The binder covers a mostly strand-built surface of ribosomal protein L13 from the Patescibacteria group: the N-terminal strand, the strands and loops beside it, and the edge of a helix. It is a nanobody, numbered sequentially along its chain rather than by an antibody scheme. All structures and outcomes here are computed, and none has been checked by experiment.

Target: MTDHIIDAKGKNLGRVASQAASLLMGKNLASFARHKAPDVKVTIINASKLSLGEKKRKEKEYKRFSQYPGGLKIETMGHLADRRGIAVIVRHAVRGMIPNNKLRPLMLKRLHVSE

Starting binder: QVQLVESGGGLVQAGDSLRLSCAASGRTSGDYDMGWFRQALGKEREFVAVILWSGGYTYYTDSVKGRFTISRDNAKNTVYLQMNSLKPEDTAVYYCARAEYGTVLSINNPSSYDYWGQGTQVTVSS

Structure prediction before any mutation:
């Protein structure tokens, strides 16, 4: 198993997430195969030290469902980060960069985010 | 350019402890990740532990978790591997390795490390 560390300190969220997604998909391995989840682990460190713009924190929105009538909720990146921590933001960004297929949940199990 | 010299190896009994040292000389300043690998007779060199410069994070292979501790003393340009509760399967030549600064490190891939020591033998008898 290949074990990758990505240092997020001072880095842009999109670039860190793109790099993590590429590693999780194994695009840099000689044995790359589109139909198999690679035997890799990716850990992002210093996630709390990501470079996030104030505009993006206020404007980027995330959807979730609640158990109540009218169930769809929308909240800003800043609010979601304050409520659940920056690791959720990073995982969501990585998820959005992996093709939506049966392998995506398997790849995301191999992603770890440390603040 | 950097030179790494390991010391502290030897012959011990199962259950004993050893502390390995890796002294760096030459161009020793900067942000560097430091690791330990080992190679048993007839086997591939395998990852043991790493200590990252950024944030001081440490990572270990599963078979040594809880028994081995990596640490560094920047004033002495030295990295240590404290090995407790040693087992016969820990017998190997232990290598110190250094990776130059980068955003991504593949911690268990020897090709990610730029400088290597000569190795020190650790032998654990039952």
């Amino acid at each position: 198993m290949t074990d990758h560390i990505i240092d997020a300190k001072g880095k842009n969220l999109g670039r860190v997430a793109s790099q993590a997604a590429s590693l999780l998909m194994g695009k840099n391995l000689a044995s790359f195969a589109r139909h198999k989840a690679p035997d890799v682990k990716v850990t992002i460190i210093n996630a709390s030290k990501l470079s996030l713009g104030e505009k993006k924190r206020k404007e980027k929105e995330y959807k979730r469902f609640s158990q109540y009538p009218g169930g769809l909720k929308i909240e800003t990146m800043g609010h979601l980060a304050d409520r659940r921590g920056i690791a959720v933001i990073v995982r969501h960004a990585v998820r959005g960069m992996i093709p939506n297929n049966k392998l995506r949940p398997l790849m995301l199990k191999r992603l770890h985010v440390s603040e | 350019q950097v030179q790494l010299v390991e010391s502290g190896g030897g012959l011990v009994q199962a259950g004993d402890s050893l502390r390995l040292s890796c002294a760096a000389s030459g161009r020793t300043s900067g942000d560097y990740d430091m690791g330990w690998f080992r190679q048993a007779l007839g086997k591939e060199r395998e990852f043991v532990a790493v200590i990252l410069w950024s944030g001081g994070y440490t990572y270990y292979t599963d078979s040594v978790k809880g028994r081995f501790t990596i640490s560094r003393d920047n004033a002495k340009n030295t990295v240590y591997l404290q090995m407790n509760s040693l087992k016969p399967e820990d017998t190997a030549v232990y290598y110190c390795a250094r990776a130059e600064y980068g955003t991504v490190l593949s911690i268990n891939n020897p090709s990610s490390y730029d400088y290597w020591g000569q190795g020190t033998q650790v032998t654990v008898s039952s």

At the start, the binder's CDR3 runs along the target's first strand, pairing backbone to backbone with D3, I5 and D7, while CDR2 reaches target I5, D7, I45 and N46. Each design is compared with the parent, the best sequence so far, and mutations always refer to the binder.

Q: Is S54E+Y57V predicted to be favourable or unfavourable for binding?

A: Strongly unfavourable. In the parent's CDR2, S54 hydrogen-bonds to target D7 and N46, while Y57 lies against I45 and also bonds to N46. The variant has no reliable placement. Glutamate may repel D7, and valine lacks tyrosine's reach and hydroxyl, but the two effects cannot be separated.

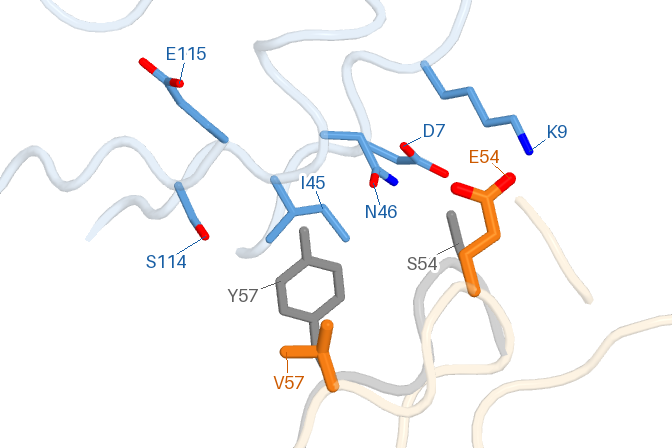
S54E+Y57V overlaid on the parent's pose near target D7, I45 and N46, with old side chains gray, new ones orange and target residues blue. Here and below, any dashes link polar atoms that lie close in one sampled model; only those that persist from model to model count as bonds in the text.

Q: With S54T+L105I, is predicted binding increased, decreased or unchanged?

A: Greatly decreased. L105, in CDR3, pairs its backbone with target I5, and S54 bonds to D7 and N46. Both replacements could in principle keep those bonds, yet no convincing complex forms. The contacts do not explain so large a loss.

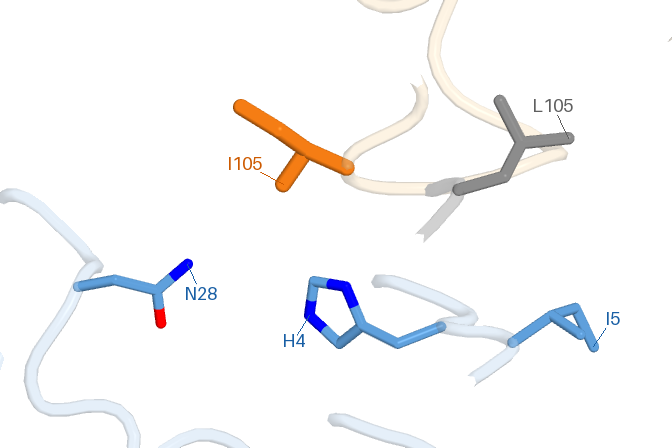
L105I overlaid on the parent's pose beside target H4 and I5.

Q: What happens to modelled affinity when Y59N+L105M is introduced?

A: It falls sharply, and the binder's position becomes uncertain. Y59, in CDR2, rests on target I5, the residue with which L105 pairs. Methionine retains the backbone groups, whereas small, polar asparagine is probably a poor cover for an isoleucine.

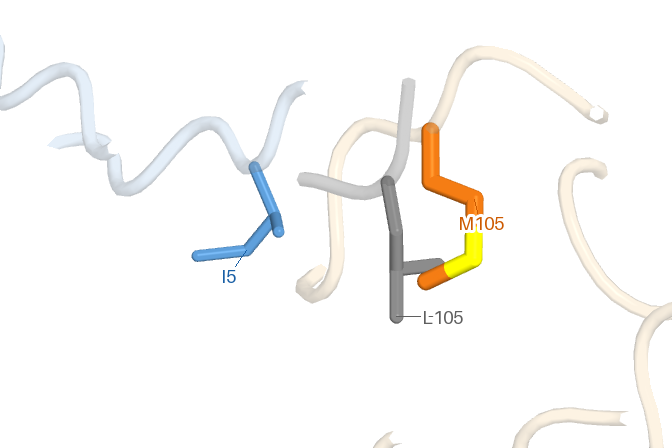
L105M beside target I5.

Q: Does predicted binding rise after S54P+Y59L+Y101D?

A: No, it falls a long way, with no dependable pose. Proline removes the hydroxyl that S54 offers target D7 and N46, and leucine replaces the ring lying on I5. Y101, in CDR3, only grazes target K11, but aspartate there may bring negative charge close to D7.

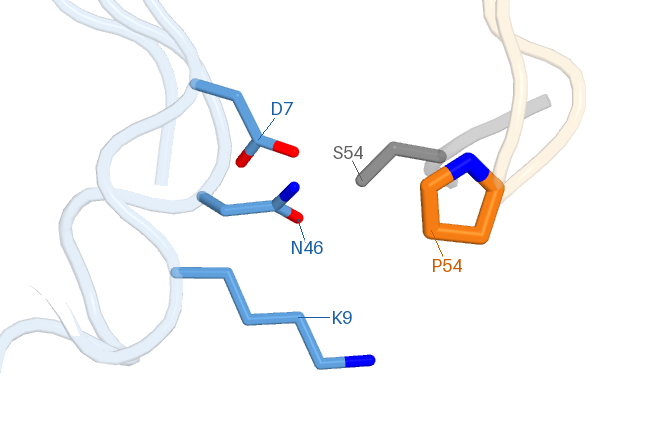
S54P overlaid on the parent's pose near target D7 and N46.

Q: Would S106K+I107S+N108A be expected to hurt how this binder sticks?

A: Yes, it is predicted to hurt badly. In the parent's CDR3, S106 bonds to target H4, I107 pairs with D3 and leans on D3 and I5, and N108 bonds to the backbone of M1 and D3. The variant finds no settled position, plausibly because these neighbouring side chains secure the strand pairing together.

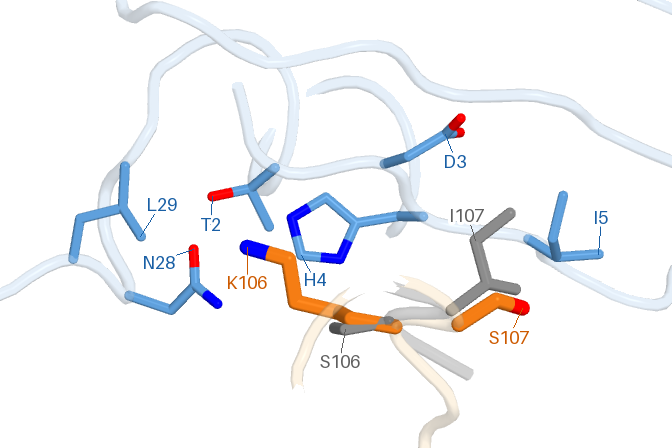
S106K+I107S overlaid on the parent's pose along target D3, H4 and I5.

Q: Assume N109I+P110L is introduced. Is binding predicted to drop?

A: No, it is predicted to rise. Neither CDR3 position held a lasting contact before. Now I109 sits against target T2, perhaps extending the covered strand with a nonpolar contact, and binder T103 gains packing on target K11. L110 stays off the target, though removing proline could alter the loop. Both mutations pass into the new parent.

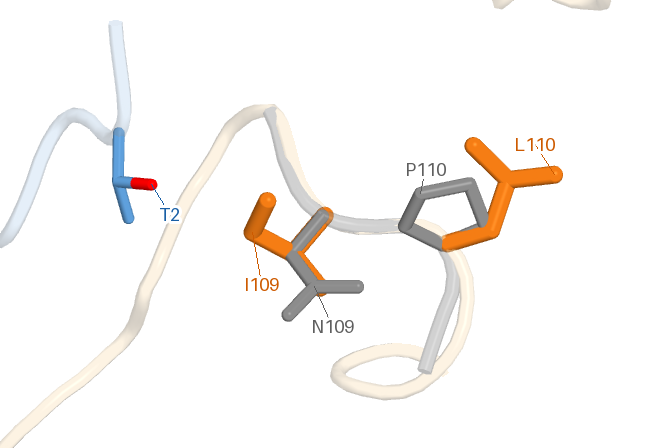
N109I+P110L near target T2.

Q: Does Y57L+L105I look favourable or unfavourable in the prediction?

A: Very unfavourable. In this parent, Y57 touches target I45 and hydrogen-bonds to N46 and the backbone of E115, while L105 still pairs with I5. Leucine keeps a greasy surface but has no side-chain hydrogen bonds to offer, which may be why the complex is no longer well defined.

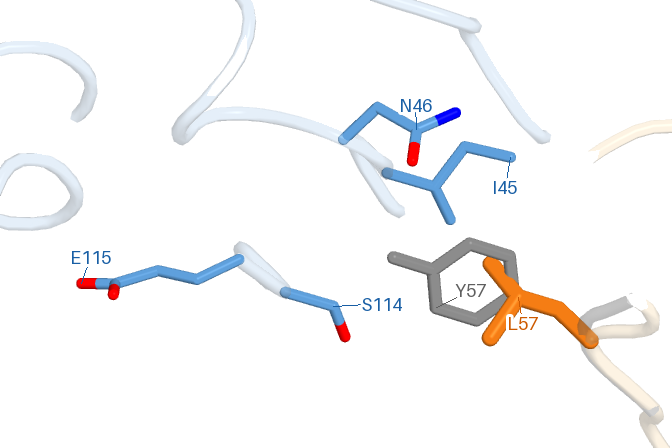
Y57L overlaid on the parent's pose near target I45, N46 and E115.

Q: Does T103Y+N108R leave computed binding increased, decreased or unchanged?

A: Much decreased, and no trustworthy pose remains. T103 pairs with target D7 and touches K11, while N108 bonds to the backbone of M1 and D3. Much larger residues at both ends of this paired stretch may keep the backbones from meeting.

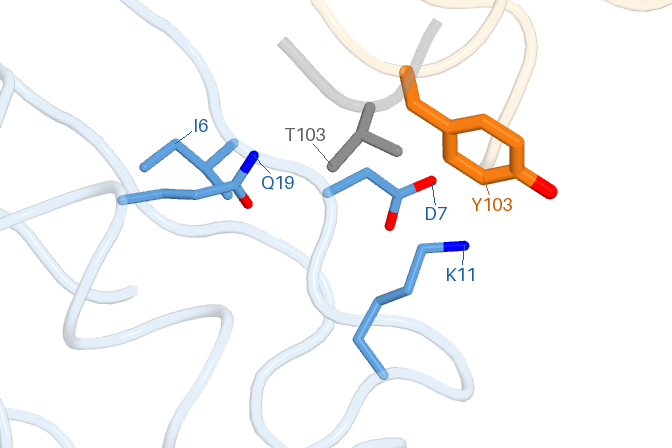
T103Y overlaid on the parent's pose near target D7 and K11.

Q: What happens to predicted affinity with G30S+G102S+T103S?

A: It rises. S103 keeps the backbone bond to target D7 but gives up the K11 contact, and binder Y57 loses its bond to E115. Positions 30, in CDR1, and 102, in CDR3, make no persistent contact before or after. These changes do not explain the gain, although replacing glycines might steady the loops. All three mutations join the parent.

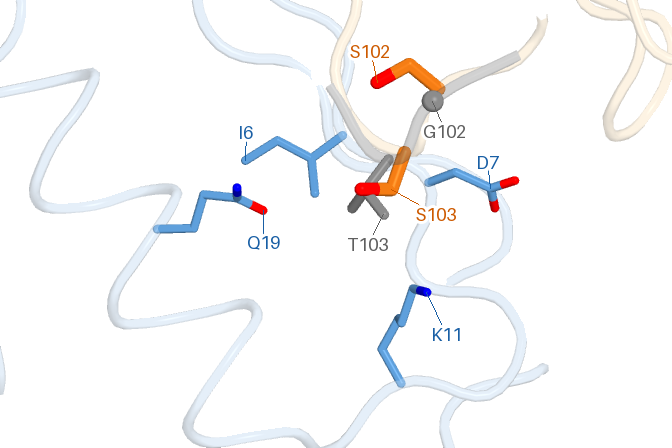
G102S+T103S near target D7 and K11.

Q: Is binding computed to rise after L52G+S54T+Y101W?

A: No, it falls steeply, and the binder cannot be placed with confidence. In the current parent, L52 of CDR2 covers target I5, Y101 both touches and hydrogen-bonds to D7, and S54 bonds to D7 and N46. Glycine removes the cover and tryptophan lacks the hydroxyl, so there are several possible causes.

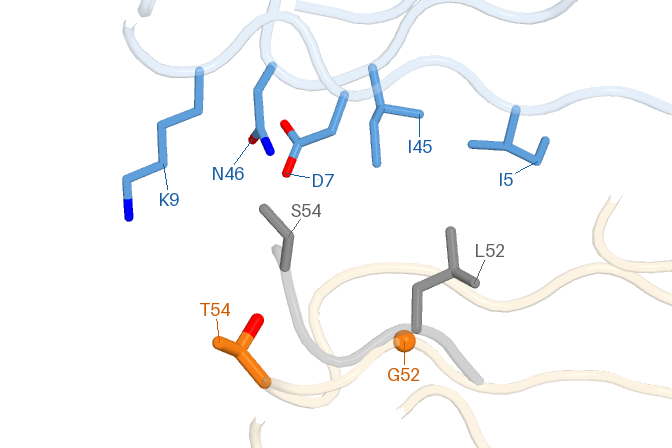
L52G+S54T overlaid on the parent's pose near target I5, D7 and N46.

Q: Would Y57S+S103I+L105W be predicted to weaken the binder's hold?

A: Yes, severely, leaving no clear binding arrangement. Serine is probably too short to replace Y57 against target I45 and N46. S103 and L105 pair with D7 and I5, and a bulky tryptophan might crowd that pairing.

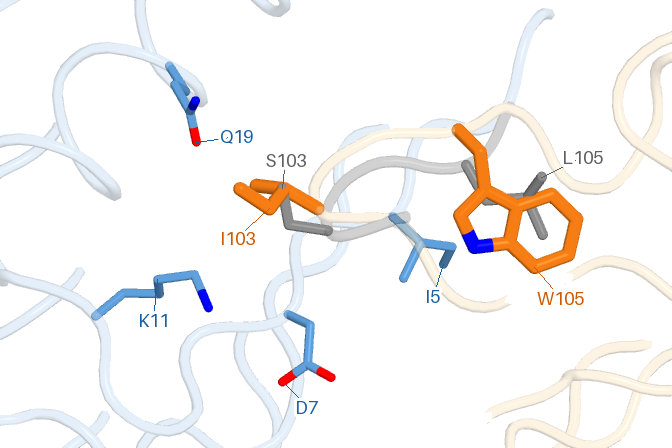
S103I+L105W near target I5, D7 and K11.

Q: Suppose S103I+L105I+I109A is made. Is binding predicted to drop?

A: No, it is predicted to stay about level, and the parent is kept. Both new isoleucines preserve their backbone bonds, I103 adding contact with target K11 and I105 with I5, while A109 loses T2. Gains and losses may cancel. Since isoleucine can fit at 103 and 105, suspicion in the earlier designs shifts toward the accompanying mutations, including S54T and Y57L.

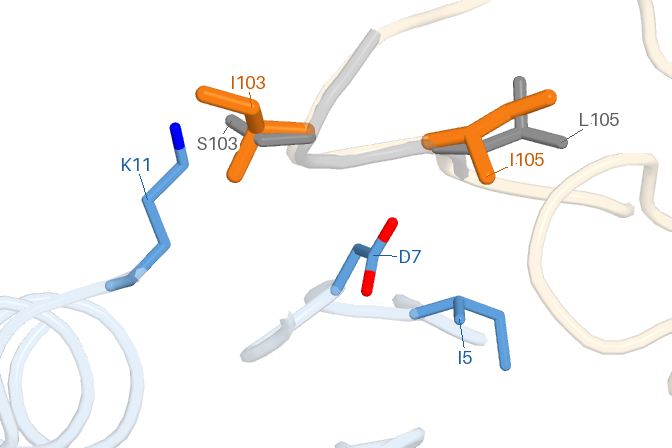
S103I+L105I beside target I5, D7 and K11.

Q: Is Y57R+I107L expected to be favourable or unfavourable for binding?

A: Highly unfavourable. R57 still touches target I45, but trades tyrosine's bonds to N46 for bonds to S114 and the backbone of E115. L107 keeps its pairing and packing with D3 and reaches I5, while binder L52 loses I5. The new contacts apparently do not make up for those lost, though either mutation could be responsible.

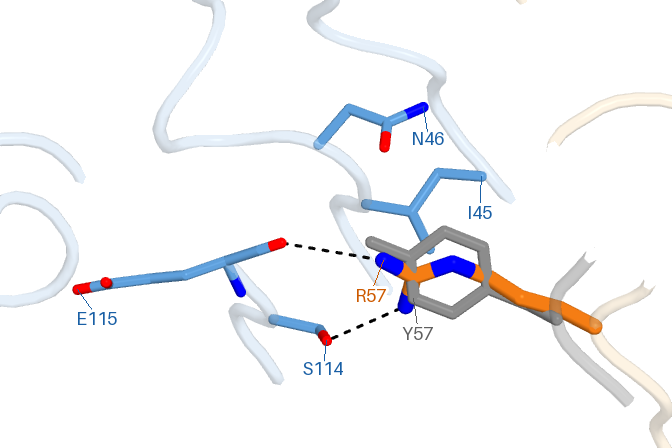
Y57R among target I45, N46, S114 and E115.

Q: Is modelled binding increased, decreased or unchanged by Y57H+Y59S+S106W?

A: Heavily decreased, with no credible docking. Histidine shortens the ring that spans target I45 and N46, serine removes the ring on I5, and tryptophan replaces the small hydroxyl group bonded to H4. Any of these could loosen the fit.

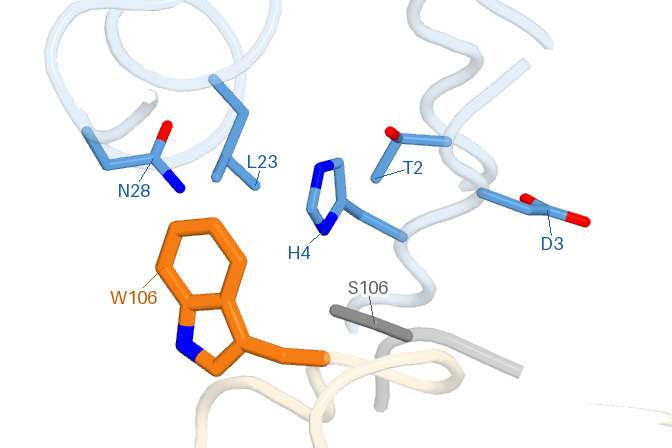
S106W near target D3, H4 and L23.

Q: What is expected to happen to affinity with Y57I+V104N?

A: It drops a great deal, and the pose is unresolved. Isoleucine cannot reproduce Y57's side-chain bonding to target N46. V104, in CDR3, rests against Q19 of the target's helix, and asparagine may suit that spot less well than a compact nonpolar group.

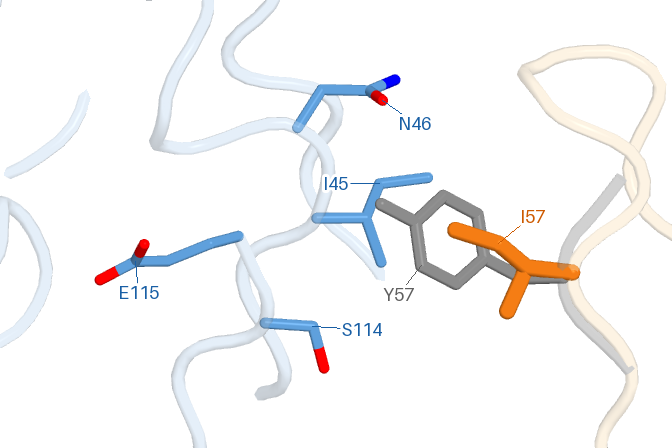
Y57I overlaid on the parent's pose near target I45 and N46.

Q: Does S54Q+V104L+I107N raise predicted binding?

A: No, it lowers it drastically, without a firm placement. Glutamine may be too long for S54's site between target D7 and N46, leucine may crowd Q19, and asparagine replaces the nonpolar bulk that I107 sets against D3.

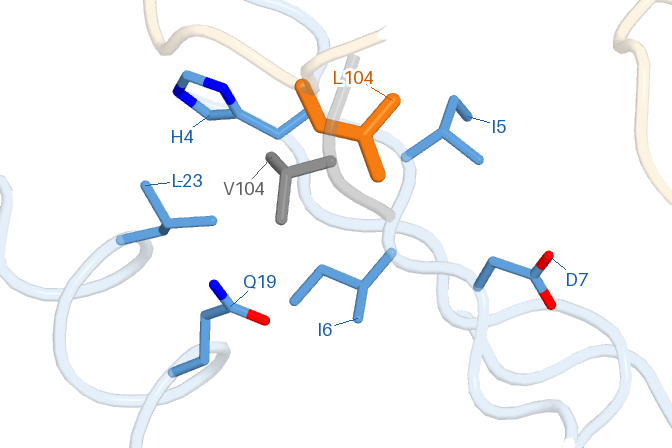
V104L overlaid on the parent's pose near target I6, Q19 and L23.

The best design overall carries G30S+G102S+T103S+N109I+P110L. It is predicted to bind far better than the starting nanobody, with moderate confidence in the modelled interface.

Final binder: QVQLVESGGGLVQAGDSLRLSCAASGRTSSDYDMGWFRQALGKEREFVAVILWSGGYTYYTDSVKGRFTISRDNAKNTVYLQMNSLKPEDTAVYYCARAEYSSVLSINILSSYDYWGQGTQVTVSS

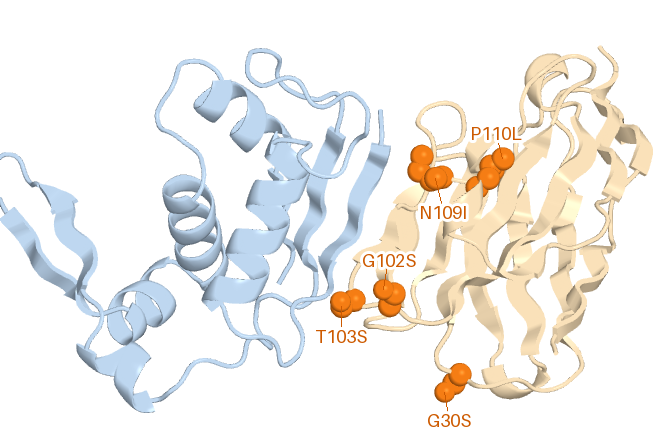
The whole final complex, with the target pale blue, the binder pale orange and side chains that differ from the start as orange spheres.

For this target, the predictions favour a CDR3 that pairs along the first strand, with binder positions 103, 105 and 107 meeting the backbone of target D7, I5 and D3. Serine, threonine or isoleucine can serve at 103, and leucine or isoleucine at 105. Around them, the favoured binder keeps Y101's hydroxyl for target D7, compact V104 for Q19, small polar S106 for H4, nonpolar I107 against D3, and N108's amide for the backbone of M1 and D3. Isoleucine at 109 adds contact with T2 but appears dispensable.

In CDR2, the predictions favour small, hydrogen-bonding S54 between target D7 and N46, a tyrosine at 57 that both covers I45 and bonds to N46, and the broad nonpolar surfaces of L52 and Y59 over I5. They argue against replacing S54, Y57 or Y59, forcing very large residues into the paired stretch, or making positions 104 and 107 polar. Because every design combines mutations, these preferences are inferences, and both predicted gains come from leaving CDR2 intact while changing residues mostly at the margins of the interface.